# Designing a nanobody against the phosphocarrier protein HPr

The target is HPr from an unclassified Planctomycetota bacterium: MEAKAVVQSAQGLHVRPARIVWENARRFDAEIRIRKGHRDFDVKSIFDIMELDAAKGTELTVRARGADAKKAVNVLVGLIGTDLDAVP

The starting nanobody, numbered sequentially along its chain: EVQLVESGGGQVETGGSLRLSCQASGSPLSRSDRAWFRQRPGKEREFVATIAYRSGKTTYGSSVKGRFTISRDNAKSTVYLQMNSLKPEDTAVYYCYAWRGGVESWGQGTQVTVSS

Modelled complex:
Amino acid sequence: MEAKAVVQSAQGLHVRPARIVWENARRFDAEIRIRKGHRDFDVKSIFDIMELDAAKGTELTVRARGADAKKAVNVLVGLIGTDLDAVP
Amino acid sequence: EVQLVESGGGQVETGGSLRLSCQASGSPLSRSDRAWFRQRPGKEREFVATIAYRSGKTTYGSSVKGRFTISRDNAKSTVYLQMNSLKPEDTAVYYCYAWRGGVESWGQGTQVTVSS
Repeated sequence: MEAKAVVQSAQGLHVRPARIVWENARRFDAEIRIRKGHRDFDVKSIFDIMELDAAKGTELTVRARGADAKKAVNVLVGLIGTDLDAVP
Repeated sequence: EVQLVESGGGQVETGGSLRLSCQASGSPLSRSDRAWFRQRPGKEREFVATIAYRSGKTTYGSSVKGRFTISRDNAKSTVYLQMNSLKPEDTAVYYCYAWRGGVESWGQGTQVTVSS
């Protein structure tokens, strides 16, 4: 299961939006990865998600495998496509 | 079974310093990526600092950058958080965290209280 998202957080996937994505991802029974350019990141790793550092407007590919794959992709694409700095 | 054991928490005055320690027991965690999180009263758990096992690269939350330093002693499987210039808003339960090969582990947490 895979879908694309464009980062909408005003300052990109910096520490707070990245943490929100990470916390949501860890709830799913699925392997979840994000591709940025030629690099591939494990969304369940706080270390990878912090290193991802995608600016607003960056196109990311969210890919998931497992029992919750469809749900995980849908939720994470939604989060990436939301300005999380504007949400409480 | 793998355990993370925090120590070094306590009460300190504004402007003071504390050093937290987190020792990992169990062979899978000896080569793990390590981090500190905290949960302030009435707030969501927040990221504090990371140190990647292979590279030693560190990352800090914006509210602690410049004041807190994460470091490690791999021979002891121990990670430290040096907290300087403490403020009342640093009052929280601090959690040690480890990640290796898709497996995460959390410590029990240690209370840090910064008084005015």

All structures and changes in binding here are predicted, not measured.

## The CDR3 edge and the floor of the site

The mutant with Arg34Glu, Ile51Val and Glu104Asp is predicted to bind less tightly than the template, our best design so far and at present the starting sequence. The binder's Arg34 and Ile51 only graze target Phe47, while Glu104 forms a salt bridge with target Arg26. Aspartate keeps the charge with less reach, but the mutant has no reliable pose to reveal which edit matters.

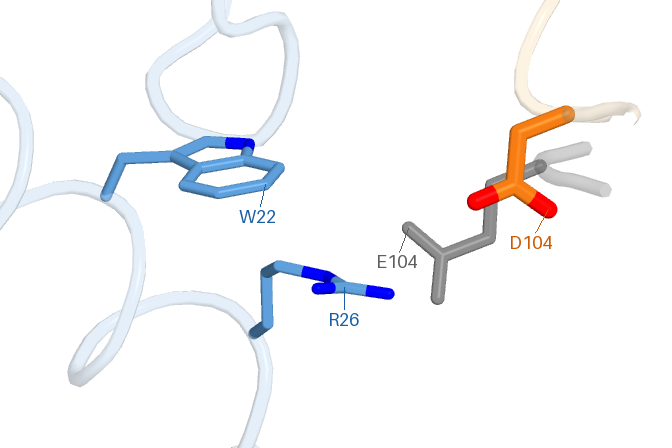
Glu104Asp near target Trp22 and Arg26, with the old side chain gray, the new one orange and target residues blue. Only one of the repeated predictions is pictured each time, with dashes for its possible hydrogen bonds; the text counts only contacts that most of the models share.

With Ala35Val, Tyr97Gln and Glu104Gln, predicted affinity falls sharply. In the template, Ala35 and Tyr97 both lie against target Phe47. The model cannot place this mutant confidently; crowding that ring, removing its aromatic partner and neutralizing the charge facing target Arg26 could all contribute.

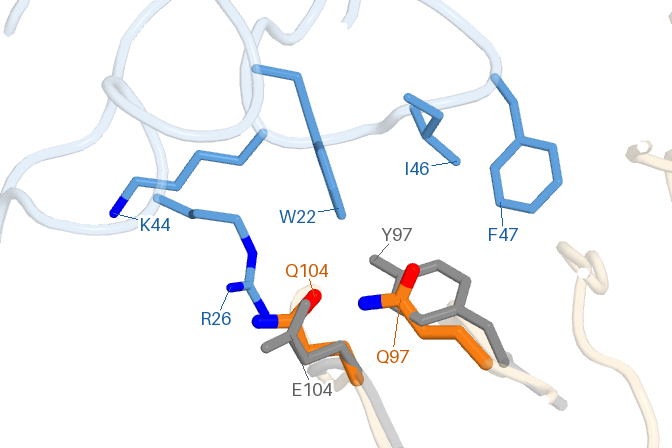
Glu104Gln and Tyr97Gln, laid onto the template's pose, near target Trp22, Arg26 and Phe47.

Combining Arg34Pro, Ala35Asn and Ile51Phe is very harmful to modelled binding. All three positions sit near target Phe47, and no dependable pose emerges. Proline may distort the binder's strand, while asparagine brings a polar group to a greasy surface.

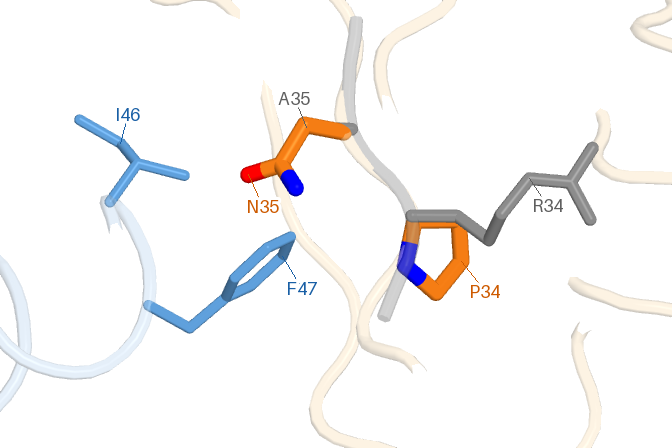
Ala35Asn and Arg34Pro, laid onto the template's pose, near target Ile46 and Phe47.

## CDR2 and position 99

The mutant carrying Tyr53Trp, Lys57Arg and Trp99Phe is predicted to bind far less tightly. In the template, Tyr53 has no lasting contact, Lys57 brushes target Glu51, and Trp99 covers target Lys44, Ser45 and Phe47. A smaller ring may cover that patch less well, though the new pose is too uncertain to tell.

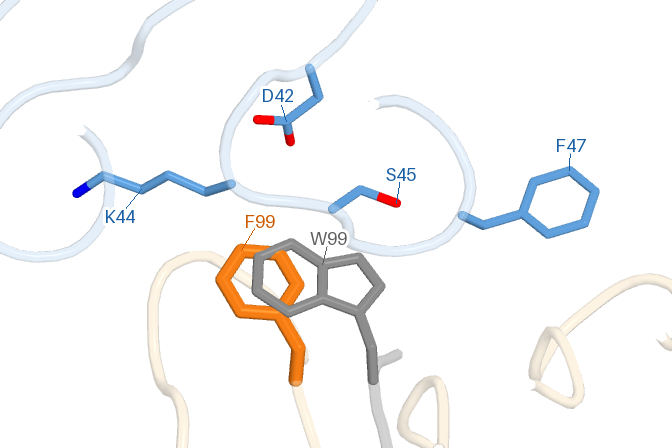
Trp99Phe near target Lys44, Ser45 and Phe47.

With Ala52Arg, Lys57Arg and Arg100Val, predicted affinity improves, and this mutant becomes the template. Where Ala52 made no stable contact, Arg52 rests against target Phe47 and Glu51, hydrogen-bonds to the Phe47 backbone and forms salt bridges with target Asp48 and Glu51. Arg57 also leans on Glu51, while position 100 stays out of contact. Positive charge plausibly suits this acidic patch, although the gain belongs to the three edits together.

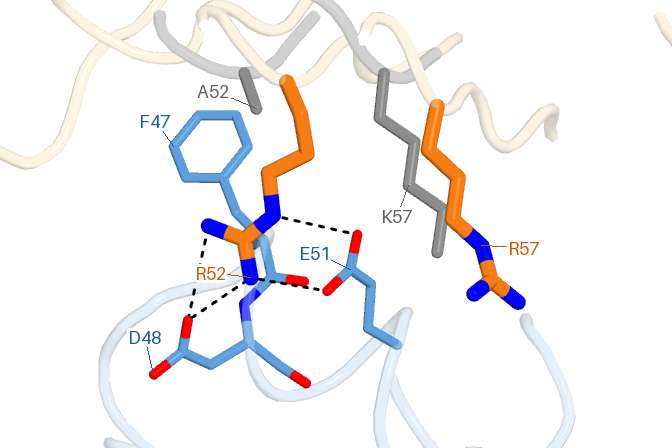
Ala52Arg and Lys57Arg near target Phe47, Asp48 and Glu51.

Adding Tyr53Trp, Trp99Tyr and Gly101Asn benefits modelled binding, so all three are carried forward. Tyr99 lies against target Lys44 and Ser45 just as tryptophan did, and positions 53 and 101 still make no persistent contact. The binder's Arg57 gains a salt bridge with target Glu51, so the benefit may be indirect.

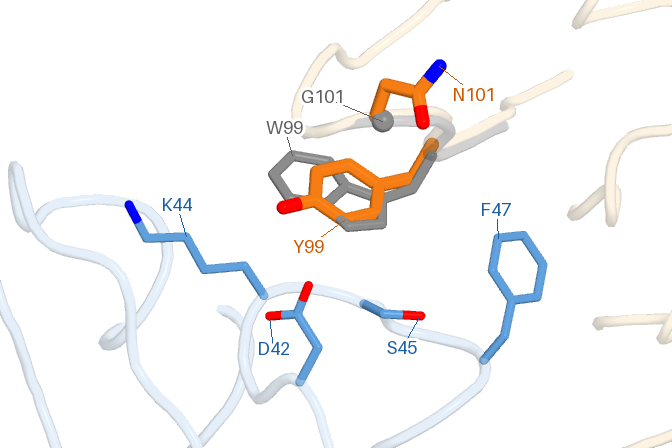
Trp99Tyr and Gly101Asn near target Asp42, Lys44, Ser45 and Phe47.

## The hydrophobic center

The mutant with Thr50Tyr, Tyr97Asn and Tyr99His is expected to bind much more weakly. The template's Thr50 and Tyr97 both touch target Ile46 and Phe47, and Tyr97 also reaches target Trp22. No trustworthy pose remains, perhaps because tyrosine crowds position 50 while the smaller residues at 97 and 99 give up packing.

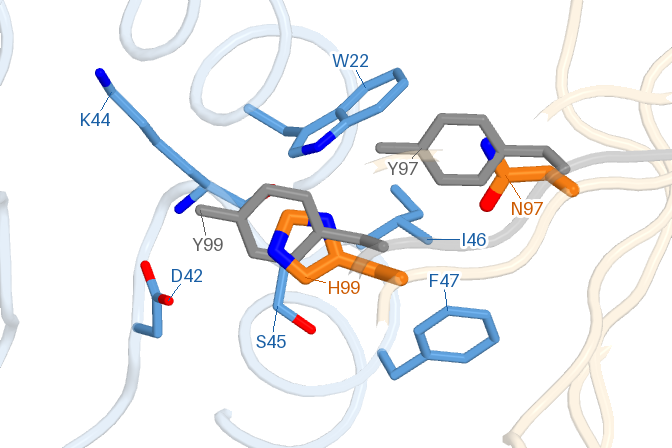
Tyr99His and Tyr97Asn near target Trp22, Lys44, Ile46 and Phe47.

Predicted affinity drops steeply with Ala35Met, Arg57Tyr and Tyr97Asp. These edits add bulk beside target Phe47, remove a salt bridge to target Glu51 and put a charge where a ring met hydrophobic residues. Burying aspartate is usually costly, but without a firm pose that remains an inference.

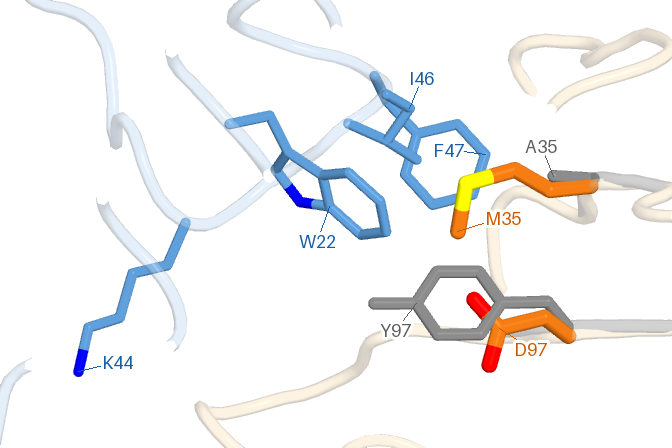
Tyr97Asp and Ala35Met, laid onto the template's pose, near target Trp22, Ile46 and Phe47.

Together, Ala35Leu, Arg52Tyr and Tyr99Trp do heavy damage to computed binding, leaving no clear pose. Tryptophan served at 99 in earlier templates, so suspicion falls more on leucine crowding target Phe47, or on losing Arg52's salt bridges to target Asp48 and Glu51.

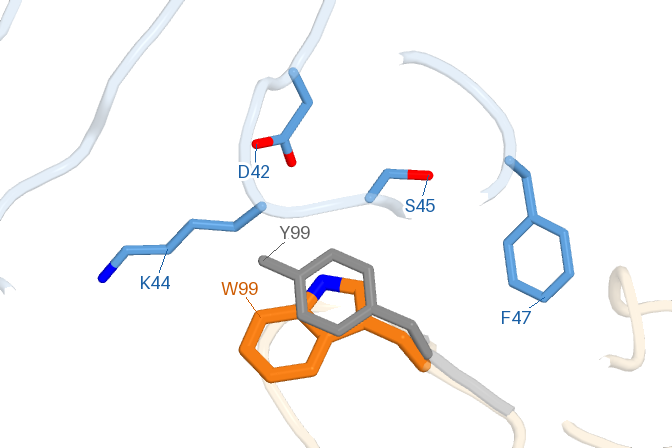
Tyr99Trp, laid onto the template's pose, near target Lys44, Ser45 and Phe47.

The mutant with Arg57Asn, Thr59Ile and Tyr97Trp is predicted to bind more tightly and becomes the template. Asn57 trades target Glu51 for target Phe47. Ile59 spans target Phe47, Met50 and Glu51, where threonine reached only Met50. Trp97 keeps target Trp22 and Ile46 and exchanges Phe47 for Ser45.

Elsewhere in the binder, Asp33 gains a hydrogen bond to target Ser45 but nears the like-charged Asp48, and Phe37 meets target Ile46. Ala35 loses contact with target Phe47, and Arg52 with target Glu51. Broader hydrophobic packing may outweigh the two lost salt bridges.

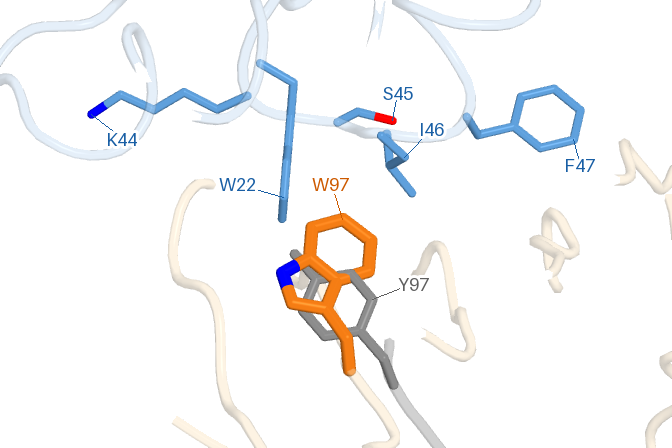
Tyr97Trp near target Trp22, Ser45, Ile46 and Phe47.

## The polar rim and its neighbors

With Arg52Glu, Tyr99Asp and Glu104Asp, predicted affinity is greatly diminished. Glu52 still touches target Phe47 but now faces target Asp48 with a like charge. The template's Tyr99 hydrogen-bonds to target Asp42 and covers Asp42, Lys44 and Ser45; Asp99 abandons them for a salt bridge with target Arg26. Asp104 keeps its own bridge to Arg26, while the binder's Asp33 loses its contacts. Repulsion and lost packing seem the likeliest costs.

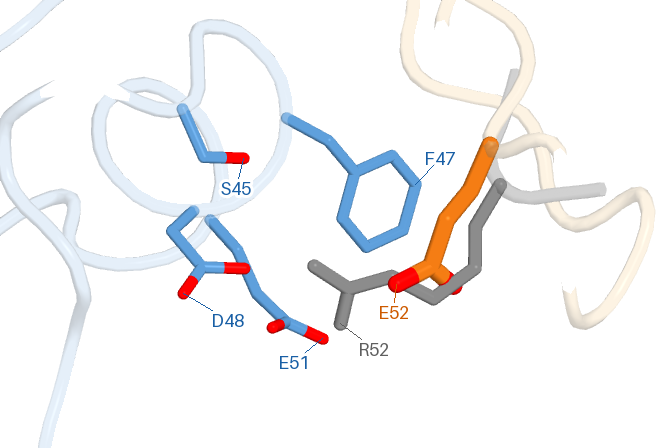
Arg52Glu near target Phe47, Asp48 and Glu51.

The combination of Arg31Asn, Ile59Thr and Tyr99Phe badly hurts modelled binding. Arg31 has no regular contact to lose, but threonine shrinks the side chain spanning target Phe47, Met50 and Glu51, and phenylalanine lacks the hydroxyl that can bond to target Asp42. Either loss could matter; the pose is unresolved.

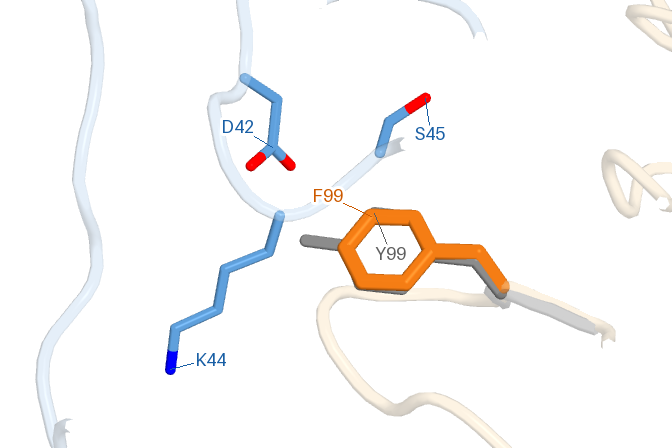
Tyr99Phe, laid onto the template's pose, near target Asp42, Lys44 and Ser45.

The mutant with Arg52Trp, Ile59Glu and Trp97Gln is predicted to bind far more weakly, and its pose shifts. Trp52 leaves target Phe47 and Asp48 for Ile32, Arg33 and Asp42, while Glu59 pairs with target Lys44. Gln97 merely skims target Arg65. These new contacts apparently cannot replace the hydrophobic packing of Ile59 and Trp97.

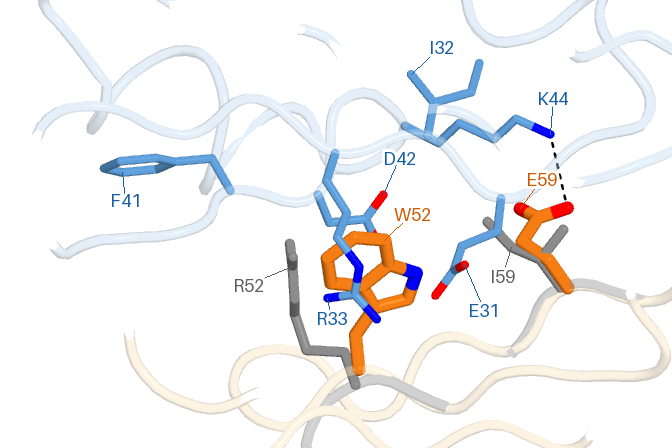
Arg52Trp and Ile59Glu, with the template laid onto the new pose, near target Ile32, Arg33, Asp42 and Lys44.

With Ile51Ser, Arg52Gly and Thr58Ser, predicted affinity is roughly retained, and the template stays. Positions 51 and 58 had little contact to begin with. Gly52 gives up the salt bridge to target Asp48 and most contact with target Phe47, and the binder's Glu44 loses its bridge to target Arg19. Asn57 gains a hydrogen bond to target Glu51, which may compensate. Arg52 thus looks dispensable in this setting.

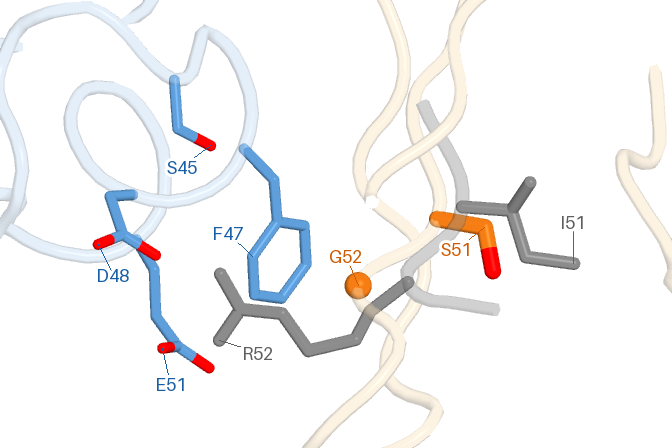
Arg52Gly and Ile51Ser near target Phe47, Asp48 and Glu51.

## The loops around target Phe47

Asp33Trp, Thr58Ser and Tyr99Phe together are strongly detrimental to computed binding, and no convincing pose is found. Ser58 was just tolerated, which points toward the other edits. Tryptophan removes Asp33's hydrogen bond to target Ser45 and may crowd target Phe47, while Phe99 again cannot hydrogen-bond to target Asp42.

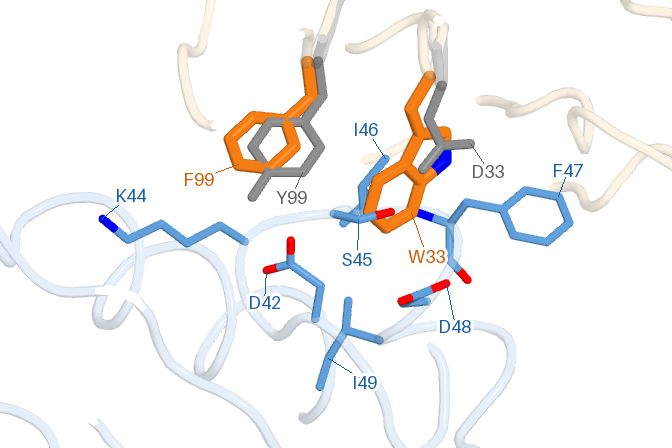
Asp33Trp and Tyr99Phe, laid onto the template's pose, near target Asp42, Ser45, Phe47 and Asp48.

The mutant with Arg52Lys, Ile59Leu and Glu104Lys is expected to bind much less tightly. The first two edits are conservative, though leucine could fit differently against target Phe47 and Met50. The third replaces target Arg26's salt-bridge partner with a positive charge, making it the leading suspect, but there is no secure pose to check.

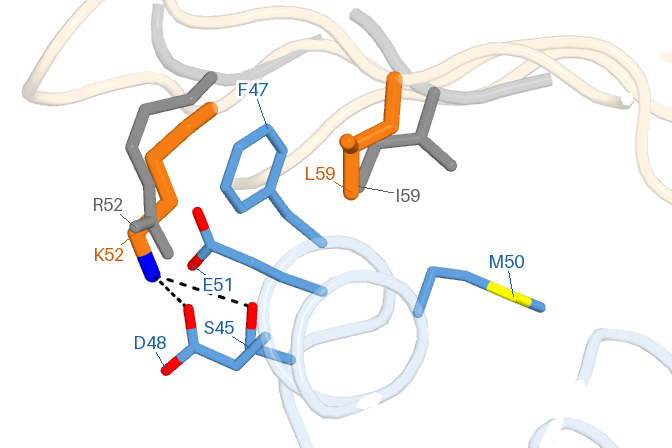
Ile59Leu and Arg52Lys near target Phe47, Asp48, Met50 and Glu51.

Predicted affinity falls heavily with Thr50Lys, Ile51Val and Arg52Lys, and the placement is again uncertain. Positions 51 and 52 have accepted larger changes, so the more plausible cause is a long, charged lysine where compact Thr50 sat against target Phe47.

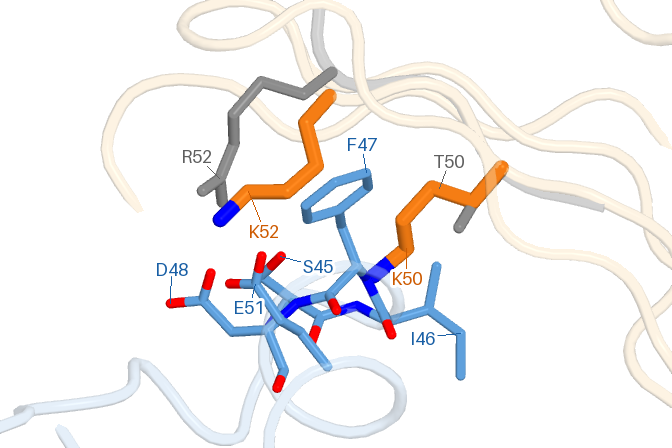
Arg52Lys and Thr50Lys, laid onto the template's pose, near target Ile46, Phe47 and Asp48.

## What this target wants

The best design carries Ala52Arg, Tyr53Trp, Lys57Asn, Thr59Ile, Tyr97Trp, Trp99Tyr, Arg100Val and Gly101Asn. It has a confidently modelled interface and is predicted to bind far better than the start: EVQLVESGGGQVETGGSLRLSCQASGSPLSRSDRAWFRQRPGKEREFVATIRWRSGNTIYGSSVKGRFTISRDNAKSTVYLQMNSLKPEDTAVYYCWAYVNGVESWGQGTQVTVSS

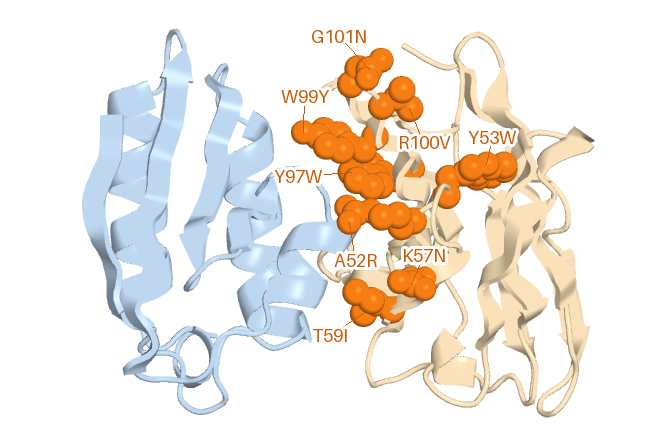
The final complex, with the target pale blue, the binder pale orange and side chains that differ from the start as orange spheres.

The predictions favor close packing over the target's Trp22, Ile46, Phe47 and Met50. On the binder, that means a large aromatic at 97, isoleucine at 59, compact residues at 35 and 50, and the framework's Phe37, Phe47 and Trp106. Asn57 and Arg52 also help cover the target's Phe47.

At the rim, they favor the binder's Tyr99 hydrogen-bonding to target Asp42, its Asp33 bonding to target Ser45, and an acid at 104 facing target Arg26. The framework's Glu44 and Arg45 pair with target Arg19 and Glu23, respectively. Arg52 complements target Asp48, although a mutant with glycine there fares about as well.

Since every edit came with others, the warnings are patterns. The predictions disfavor larger side chains at 33, 35 and 50, smaller polar ones at 97, phenylalanine at 99, and like charges facing the target's Asp48 or Arg26.